# Tuning an antibody against an Ilumatobacter UPF0102 protein

The target is KDB37_07255, a UPF0102 family protein from Ilumatobacter. Its binding site spans a helix, neighboring strands and their loops, and the binder is an antibody Fv.

Target sequence: MTRDRSNQARGAWGESRAARHLRSLGFDIVDEQWRAPEVELRGDIDLVARRDDLVVFCEVKARRAGSPGGAVSAVTPAKQAQVRILAESWLRAAGSPPVDVRFDVVAIDGVRLTHYEAAF

Starting antibody: VH: EVQLVESGGGLVQPGGSLRLSCAASGFTLNNKQINWVRQAPGKGLEWVGQIELFFTGGTTHYAESVKGRFTISRDDSKNSLYLQMNSLKTEDTAVYYCARIRISSPDSPYWGQGTTVTVSS VL: DIVMTQTPLSLSVTPGQPASISCKSSQSLRDVFGLDLLNWVLQKPGQSPQRLIYEASKRSSGVPDRFSGSGSGTDFTLKISRVEAEDVGVYYCMQLKPPRTFGQGTKLEIK

The two are predicted to dock like this:
């Protein structure tokens, strides 16, 4: 398997762990690896989760144990802006529901999971 | 405790302007959809407009009856929402509420106590 | 805009008797989550509105179980199994798709 395939497998595992964590907090996972229908919008949203009238757009970062700096410090302003644009597209595709939103990061260091609520 | 408190109502002549305020306490307004709803004397509830999340395209929605005359804005530093009302008409006379309207939470939504606007010559 | 039609517009009910209020929307209120975007709201005399029912059928916290909501899509019903004096006021259905709209209201009075 190529380097890209190995990273995808690691990313999918991390996203499954993040999804399980969000479910344990009472969220339903409503989308994974979501891509906007607008062809000019690039990238995807790792997880979209809903609890009551709160929708969380969650970026998942899997990294090696003991790395310095949290996942929040690794999310660039450009990535934050991209996720916000994609979230706007998701809300529009969902019919502009009357929900609150939040942007979270779930960081996975080996077996350690840290959830940063309202990371950006 | 969570509250929404409206202020700024009063008497104004047709064609005039007035700005209503809605102050939130016990929670932050950013990331939340907040609505203005009005009730004319002896009449039912009428939705006026809402501010959506700040990133969804500058995102306010208005009832057709107020579109182009009313503007909703937010000041996060004061945790407050505003309704700027221009070109007022006598049919704008009402009690104005700000409200956090929710679809899936068992906890009661927040409605303010209302502020009265009277538009008359 | 989605038009909400409430019937009846007025009810006069003997205490202890049931009451039923109908609300019909001009378009489906089902969202992408599979939820019906309908609230029932009560405005008691001299008070701000308060929500009774959310998601068409779920009671808000503190609402007595004599209140029940039913229906889906375009047809919705609020029932009060035994009306009490404290239930007086005006009942509104409200749909939550943008732009939000209310029914005309149903005034409930005790006979």
């Amino acid at each position: 398997m190529t380097r890209d395939r190995s990273n995808q497998a690691r990313g999918a595992w991390g996203e499954s762990r993040a999804a399980r964590h969000l479910r344990s907090l009472g969220f339903d996972i409503v989308d994974e690896q979501w891509r906007a229908p607008e062809v000019e919008l690039r990238g995807d949203i790792d997880l979209v989760a809903r609890r009551d009238d709160l929708v969380v757009f969650c970026e998942v970062k899997a990294r090696r144990a003991g790395s310095p700096g949290g996942a929040v410090s690794a999310v660039t302003p450009a990535k934050q802006a991209q996720v916000r644009i994609l979230a706007e597209s998701w809300l529009r595709a969902a019919g502009s529901p009357p929900v609150d939103v939040r942007f979270d990061v779930v960081a996975i260091d080996g077996v350690r999971l840290t959830h940063y609520e309202a990371a950006f | 405790e969570v509250q929404l408190v409206e202020s700024g109502g009063g008497l104004v002549q047709p064609g005039g302007s007035l700005r209503l305020s809605c102050a939130a306490s016990g929670f932050t307004l950013n990331n939340k959809q907040i609505n203005w709803v009005r009730q004319a004397p002896g009449k039912g509830l009428e939705w006026v407009g809402q501010i959506e999340l700040f990133f969804t395209g500058g995102t306010t929605h208005y009832a057709e009856s107020v579109k182009g005359r009313f503007t909703i804005s937010r000041d996060d530093s004061k945790n407050s929402l505003y309704l700027q009302m221009n070109s007022l008409k006598t049919e704008d006379t009402a009690v104005y509420y700000c409200a956090r309207i929710r679809i899936s939470s068992p906890d009661s939504p927040y409605w303010g106590q209302g502020t009265t606007v009277t538009v008359s010559s | 805009d989605i038009v909400m039609t409430q019937t009846p517009l007025s009810l006069s009910v003997t205490p202890g008797q049931p009451a039923s209020i109908s609300c019909k929307s001009s378009q489906s209120l089902r969202d992408v989550f599979g939820l019906d975007l309908l609230n029932w709201v009560l405005q008691k005399p001299g008070q701000s509105p308060q929500r009774l029912i959310y998601e068409a059928s779920k009671r808000s916290s503190g609402v007595p179980d004599r209140f029940s909501g039913s229906g889906s899509g375009t047809d919705f019903t609020l029932k009060i199994s035994r009306v009490e004096a404290e239930d007086v006021g005006v009942y509104y259905c409200m749909q939550l798709k943008p732009p939000r709209t209310f029914g005309q209201g149903t005034k409930l009075e005790i006979k």

All structures and binding effects here come from computation, not measurement. Residues are numbered sequentially along each chain, rather than by an antibody scheme. Each mutant is built on the best design so far, the current lead, and compared with it.

## 1. What does heavy-chain Q33N do?

Predicted affinity holds steady, so the starting design stays. The shorter asparagine still touches target P98 but loses glutamine's hydrogen bonds to the backbone of target P97 and V99. New contacts, including a salt bridge from light-chain D31 to target R50, may compensate.

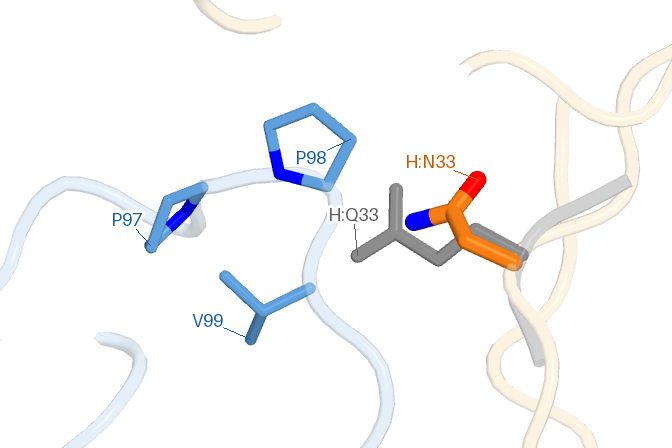
Heavy-chain Q33N, with the old side chain gray, the new one orange and target P97, P98 and V99 blue. Throughout, dashed lines are the polar contacts of just the one model drawn; the description keeps to bonds found in a majority of the models.

## 2. How does heavy-chain K32E + light-chain L37W fare?

Predicted affinity falls sharply. In the current lead, the lysine meets target D100 and the leucine meets target P98. The mutant cannot be placed reliably, so charge repulsion and crowding are only plausible explanations.

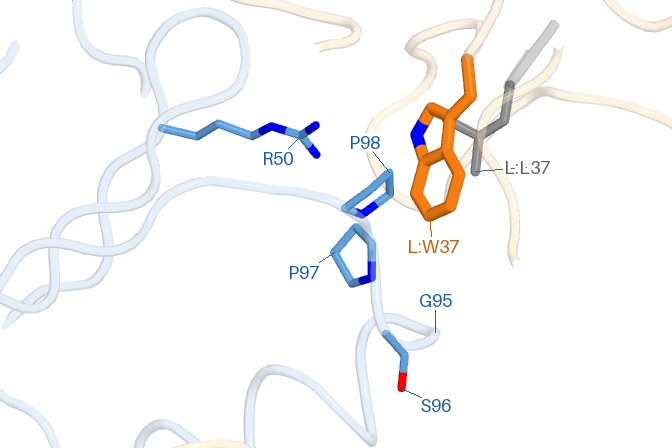
Light-chain L37W near target R50 and G95 through P98.

## 3. What about heavy-chain F55Y + light-chain E55W?

This is a poorer predicted binder. The original phenylalanine rests against target R84, E88, V101 and F103, while the glutamate has no stable partner. Without a trustworthy model of the mutant complex, neither change can be singled out.

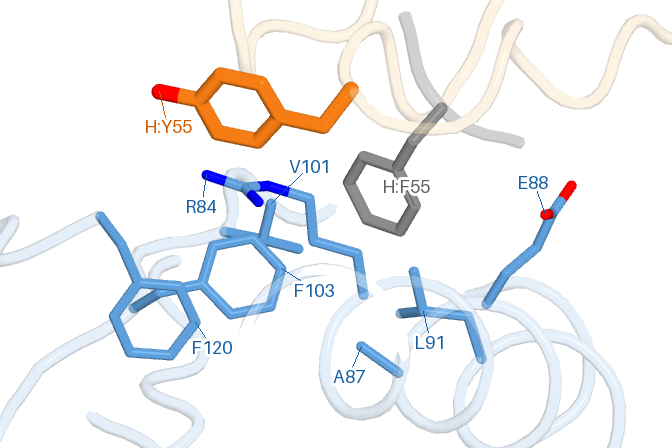
Heavy-chain F55Y among target R84, E88, V101 and F103.

## 4. What happens with heavy-chain E52Y?

Predicted affinity rises, and this becomes the current lead. Glutamate, in the CDR-H2 loop, only grazes target S96. Tyrosine lies against target S96 and P97 and hydrogen-bonds to their backbone. A ring with a polar tip probably suits this loop, which offers both nonpolar surface and exposed backbone.

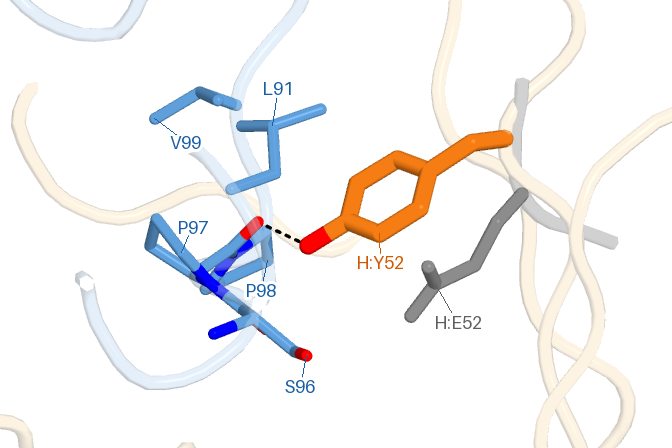
Heavy-chain E52Y beside target L91 and S96 through V99.

## 5. Does heavy-chain L53N + T56M matter?

The pair is computed to be favorable and is carried forward. Neither old CDR-H2 residue holds a steady contact. Asparagine now meets target D100 and V101 and hydrogen-bonds to the V101 backbone, while heavy-chain N31 loses its bond there. Methionine finds no steady partner, which points toward asparagine, though the changes are not tested separately.

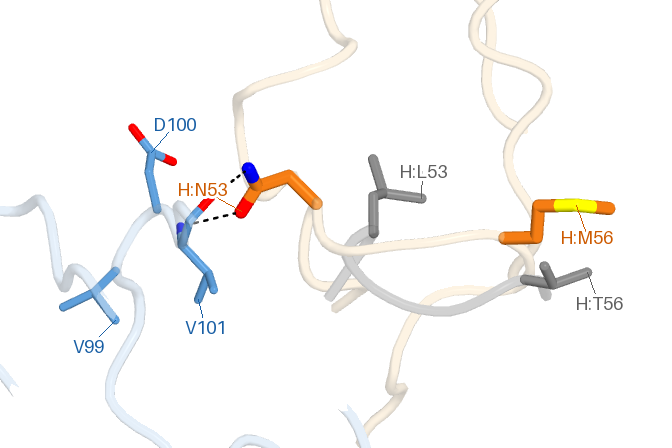
Heavy-chain L53N + T56M near target V99, D100 and V101.

## 6. What follows from heavy-chain Q50I + Y52V?

Predicted affinity falls steeply. Heavy-chain position 50 is marginal to the interface either way. Valine, however, gives up tyrosine's backbone bonds and its packing against target L91, S96, P97 and V99, the likelier source of the loss.

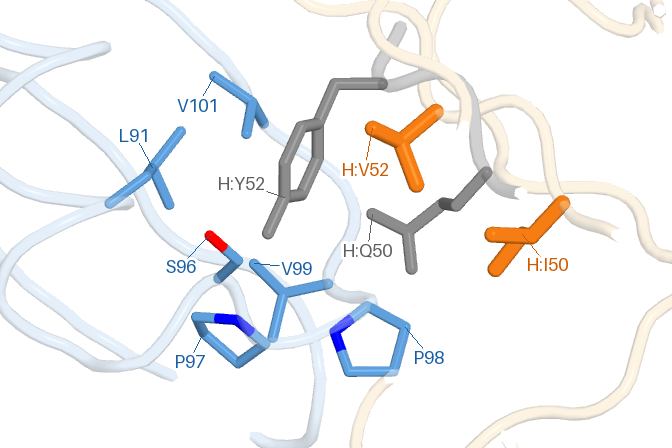
Heavy-chain Q50I + Y52V facing target L91 and S96 through V99.

## 7. How does heavy-chain Q33P + Y52W compare?

It is a poorer predicted binder. Proline, which cannot donate hydrogen bonds, loses glutamine's links to target P98 and D100, though it still packs against P98. Tryptophan keeps much of tyrosine's packing but bonds to the backbone of target V99 instead of S96 and P97. Either change could be costly.

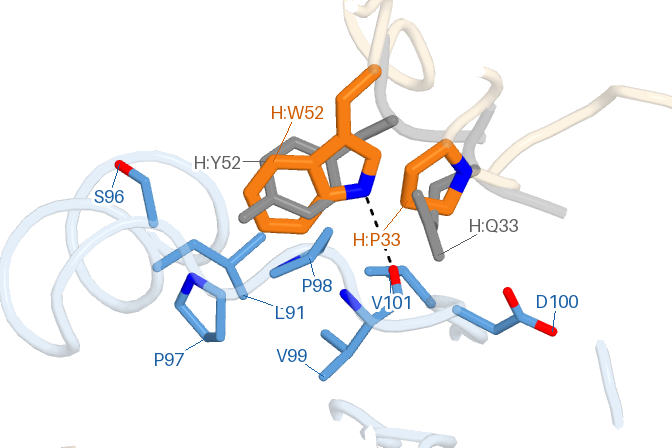
Heavy-chain Q33P + Y52W along target S96 through V101.

## 8. What is the effect of heavy-chain Y52E?

Restoring glutamate is computed to be strongly unfavorable. No dependable binding pose emerges, but this single change isolates the value of tyrosine, presumably its grip on target S96 and P97.

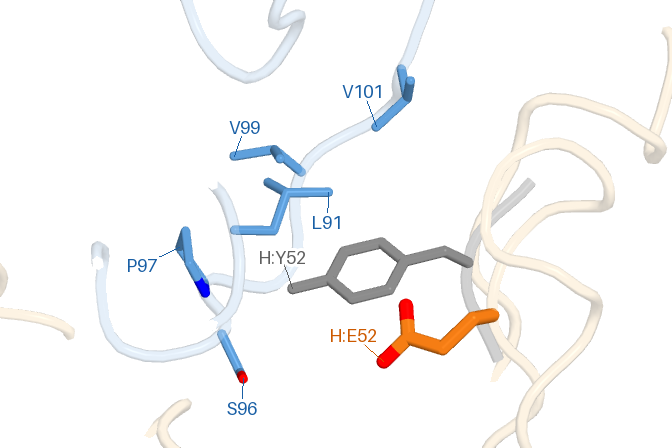
Heavy-chain Y52E with target L91, S96, P97 and V99.

## 9. Where does heavy-chain Q50D + Y52M land?

Predicted affinity falls. Aspartate makes no lasting contact, and methionine only brushes target P97 and V99. Tyrosine's hydrogen bonds vanish, suggesting that hydrophobic bulk alone is insufficient, although the added charge may also contribute.

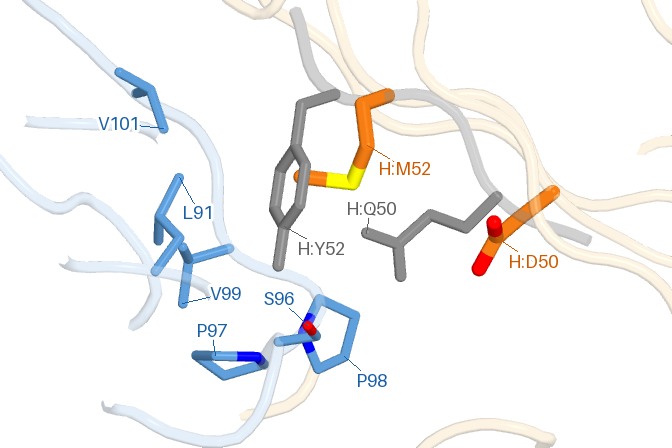
Heavy-chain Q50D + Y52M near target L91 and S96 through V99.

## 10. What does light-chain L96V do?

It gives a much poorer predicted binder. Both side chains touch target P98 from CDR-L3, but heavy-chain Y52, T59 and H61 lose contacts with target V99, E88 and S96, respectively. The shorter valine may alter how the whole antibody sits.

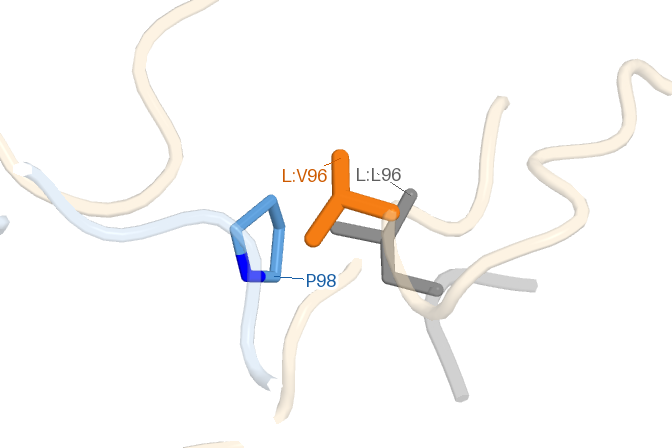
Light-chain L96V beside target P98.

## 11. What does light-chain P98L do?

Predicted affinity rises sharply, making this the current lead. Proline touches target G95 and S96, and leucine only S96, so local contacts do not explain the gain. A shift in CDR-H2 might: heavy-chain F55 gains a backbone hydrogen bond to target R84 and contact with F103, and heavy-chain M56 reaches target A87, while heavy-chain F54 loses contacts.

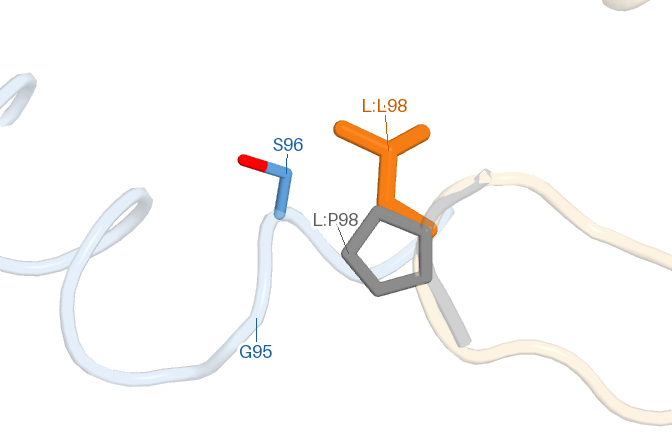
Light-chain P98L beside target G95 and S96.

## 12. How does heavy-chain Q33N + I103F fare?

The pair is computed to be unfavorable. Phenylalanine in CDR-H3 extends its contact from target P98 to P97 and V99, but asparagine loses the bond to the target P98 backbone and contact with V99. The extra packing apparently fails to offset losses here and nearby.

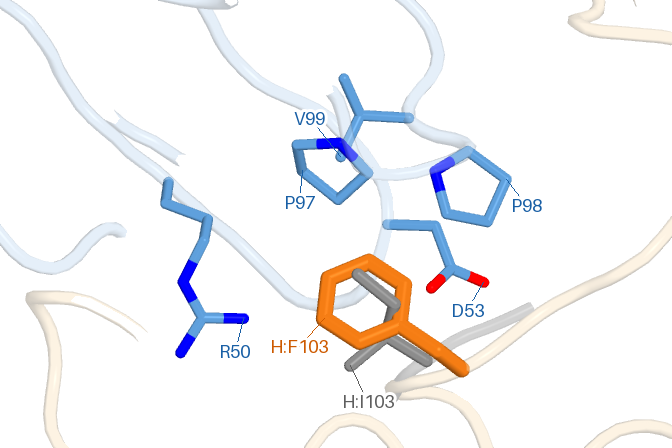
Heavy-chain I103F with target D53 and P97 through V99.

## 13. What about heavy-chain I101R + S105N?

Predicted affinity falls a long way. In the current lead's CDR-H3, isoleucine skims target P98 and serine's backbone bonds to target D53. The mutant's placement is too uncertain to reveal a cause.

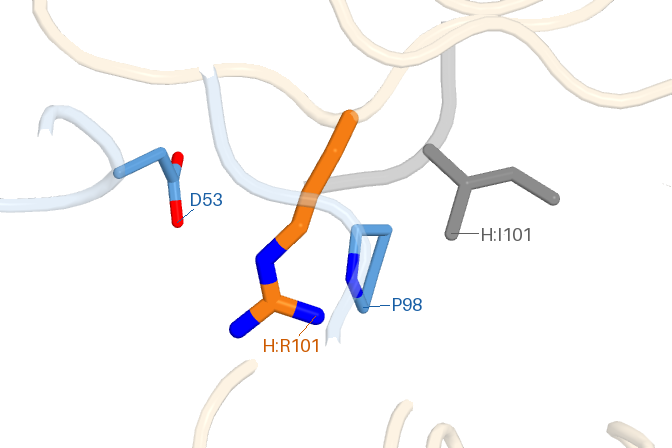
Heavy-chain I101R, laid onto the earlier design's pose, near target D53 and P98.

## 14. Does heavy-chain F55S matter?

Predicted affinity is about the same, and phenylalanine stays. Serine preserves the backbone bond to target R84 and contact with F103, and adds a hydrogen bond to the target V101 backbone. The ring seems dispensable in this setting.

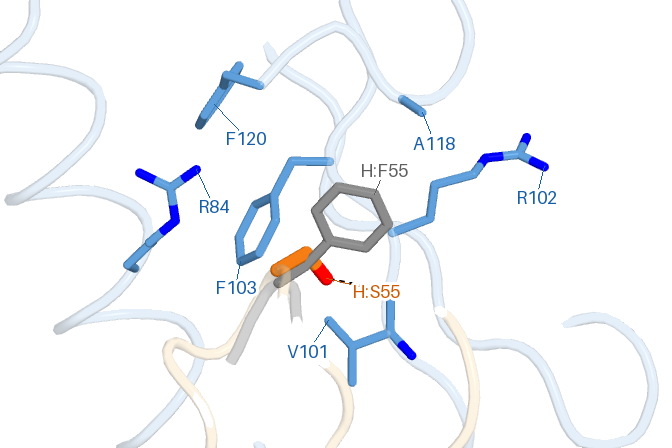
Heavy-chain F55S among target R84, V101 and F103.

## 15. What happens with light-chain L35V?

The change is computed to be neutral and is not kept. This CDR-L1 leucine scarcely reaches target R50 and valine has no regular partner, so there is probably little to lose.

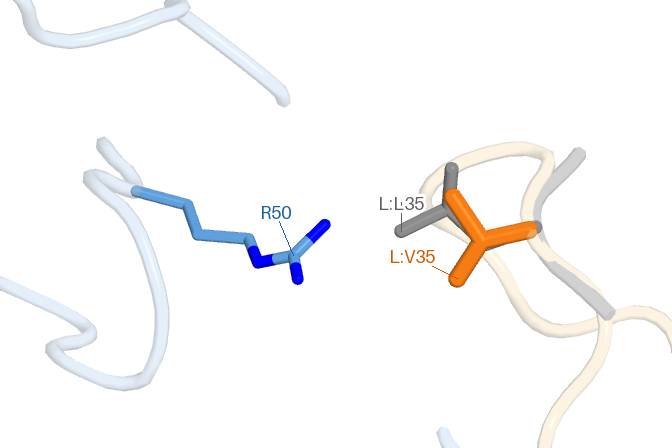
Light-chain L35V near target R50.

## 16. How does light-chain L37F compare?

It is a comparable predicted binder, so the current lead stands. Leucine has no steady contact by this stage, whereas phenylalanine reaches target P97. Heavy-chain Y52 loses its packing on that same proline, suggesting an even trade.

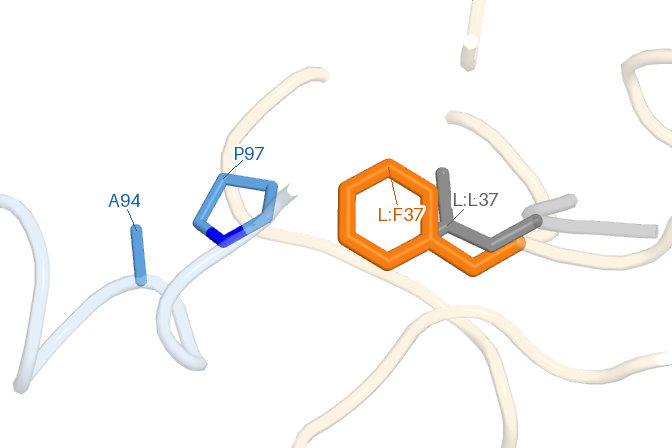
Light-chain L37F beside target A94 and P97.

## 17. What follows from heavy-chain G57L + light-chain L98A?

This is a better predicted binder, and both changes are kept. The new CDR-H2 leucine meets target R84, whose long side chain offers nonpolar surface that glycine leaves unused. Alanine gives up contact with target S96 and just grazes G95. Heavy-chain F55, T59 and H61 gain contacts with target F120, E88 and L91, respectively. Either change, or both, may be responsible.

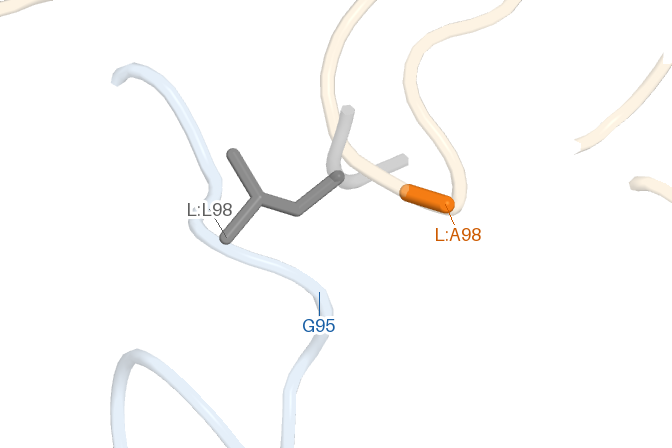
Light-chain L98A near target G95, with the old binder laid onto the new pose.

## The resulting antibody

The best design carries heavy-chain E52Y + L53N + T56M + G57L and light-chain P98A. It is a far better predicted binder than the start.

Final sequence: VH: EVQLVESGGGLVQPGGSLRLSCAASGFTLNNKQINWVRQAPGKGLEWVGQIYNFFMLGTTHYAESVKGRFTISRDDSKNSLYLQMNSLKTEDTAVYYCARIRISSPDSPYWGQGTTVTVSS VL: DIVMTQTPLSLSVTPGQPASISCKSSQSLRDVFGLDLLNWVLQKPGQSPQRLIYEASKRSSGVPDRFSGSGSGTDFTLKISRVEAEDVGVYYCMQLKAPRTFGQGTKLEIK

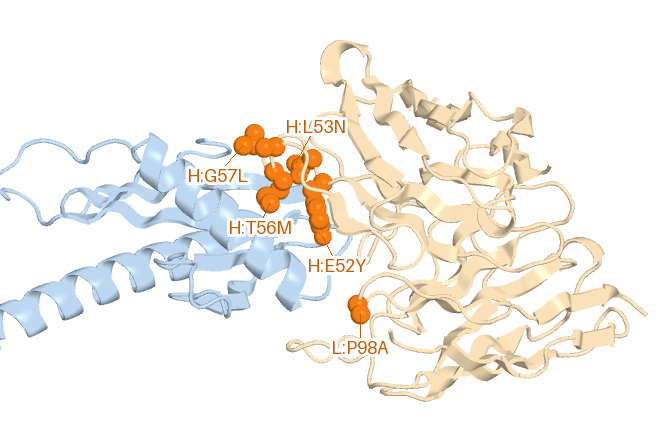
The final complex, with the target pale blue, the antibody pale orange and side chains that differ from the start as orange spheres.

## What this target wants

The predictions favor a close hold on the target loop from S96 to V99. Tyrosine, combining ring packing with bonds to the target backbone, is the best residue tried at heavy-chain 52. Target P98 is surrounded by heavy-chain Q33, I101 and I103 and by light-chain L96, where leucine clearly beats valine.

Beside that loop, the favored design uses a small amide at heavy-chain 53 to bond with target V101, and nonpolar side chains at heavy-chain 56 and 57 to cover the helix, though each arrives in a paired change. Heavy-chain R100 and R102 supply positive charge opposite target D100 and D53.

Heavy-chain 55 and light-chain 35 and 37 tolerate the single changes tried, while light-chain 98 does better with leucine than proline and ends as alanine. The predictions argue against replacing heavy-chain Y52 or shortening light-chain L96. On the weaker evidence of paired changes, they also discourage an acid at heavy-chain 32, proline at heavy-chain 33 and arginine at heavy-chain 101.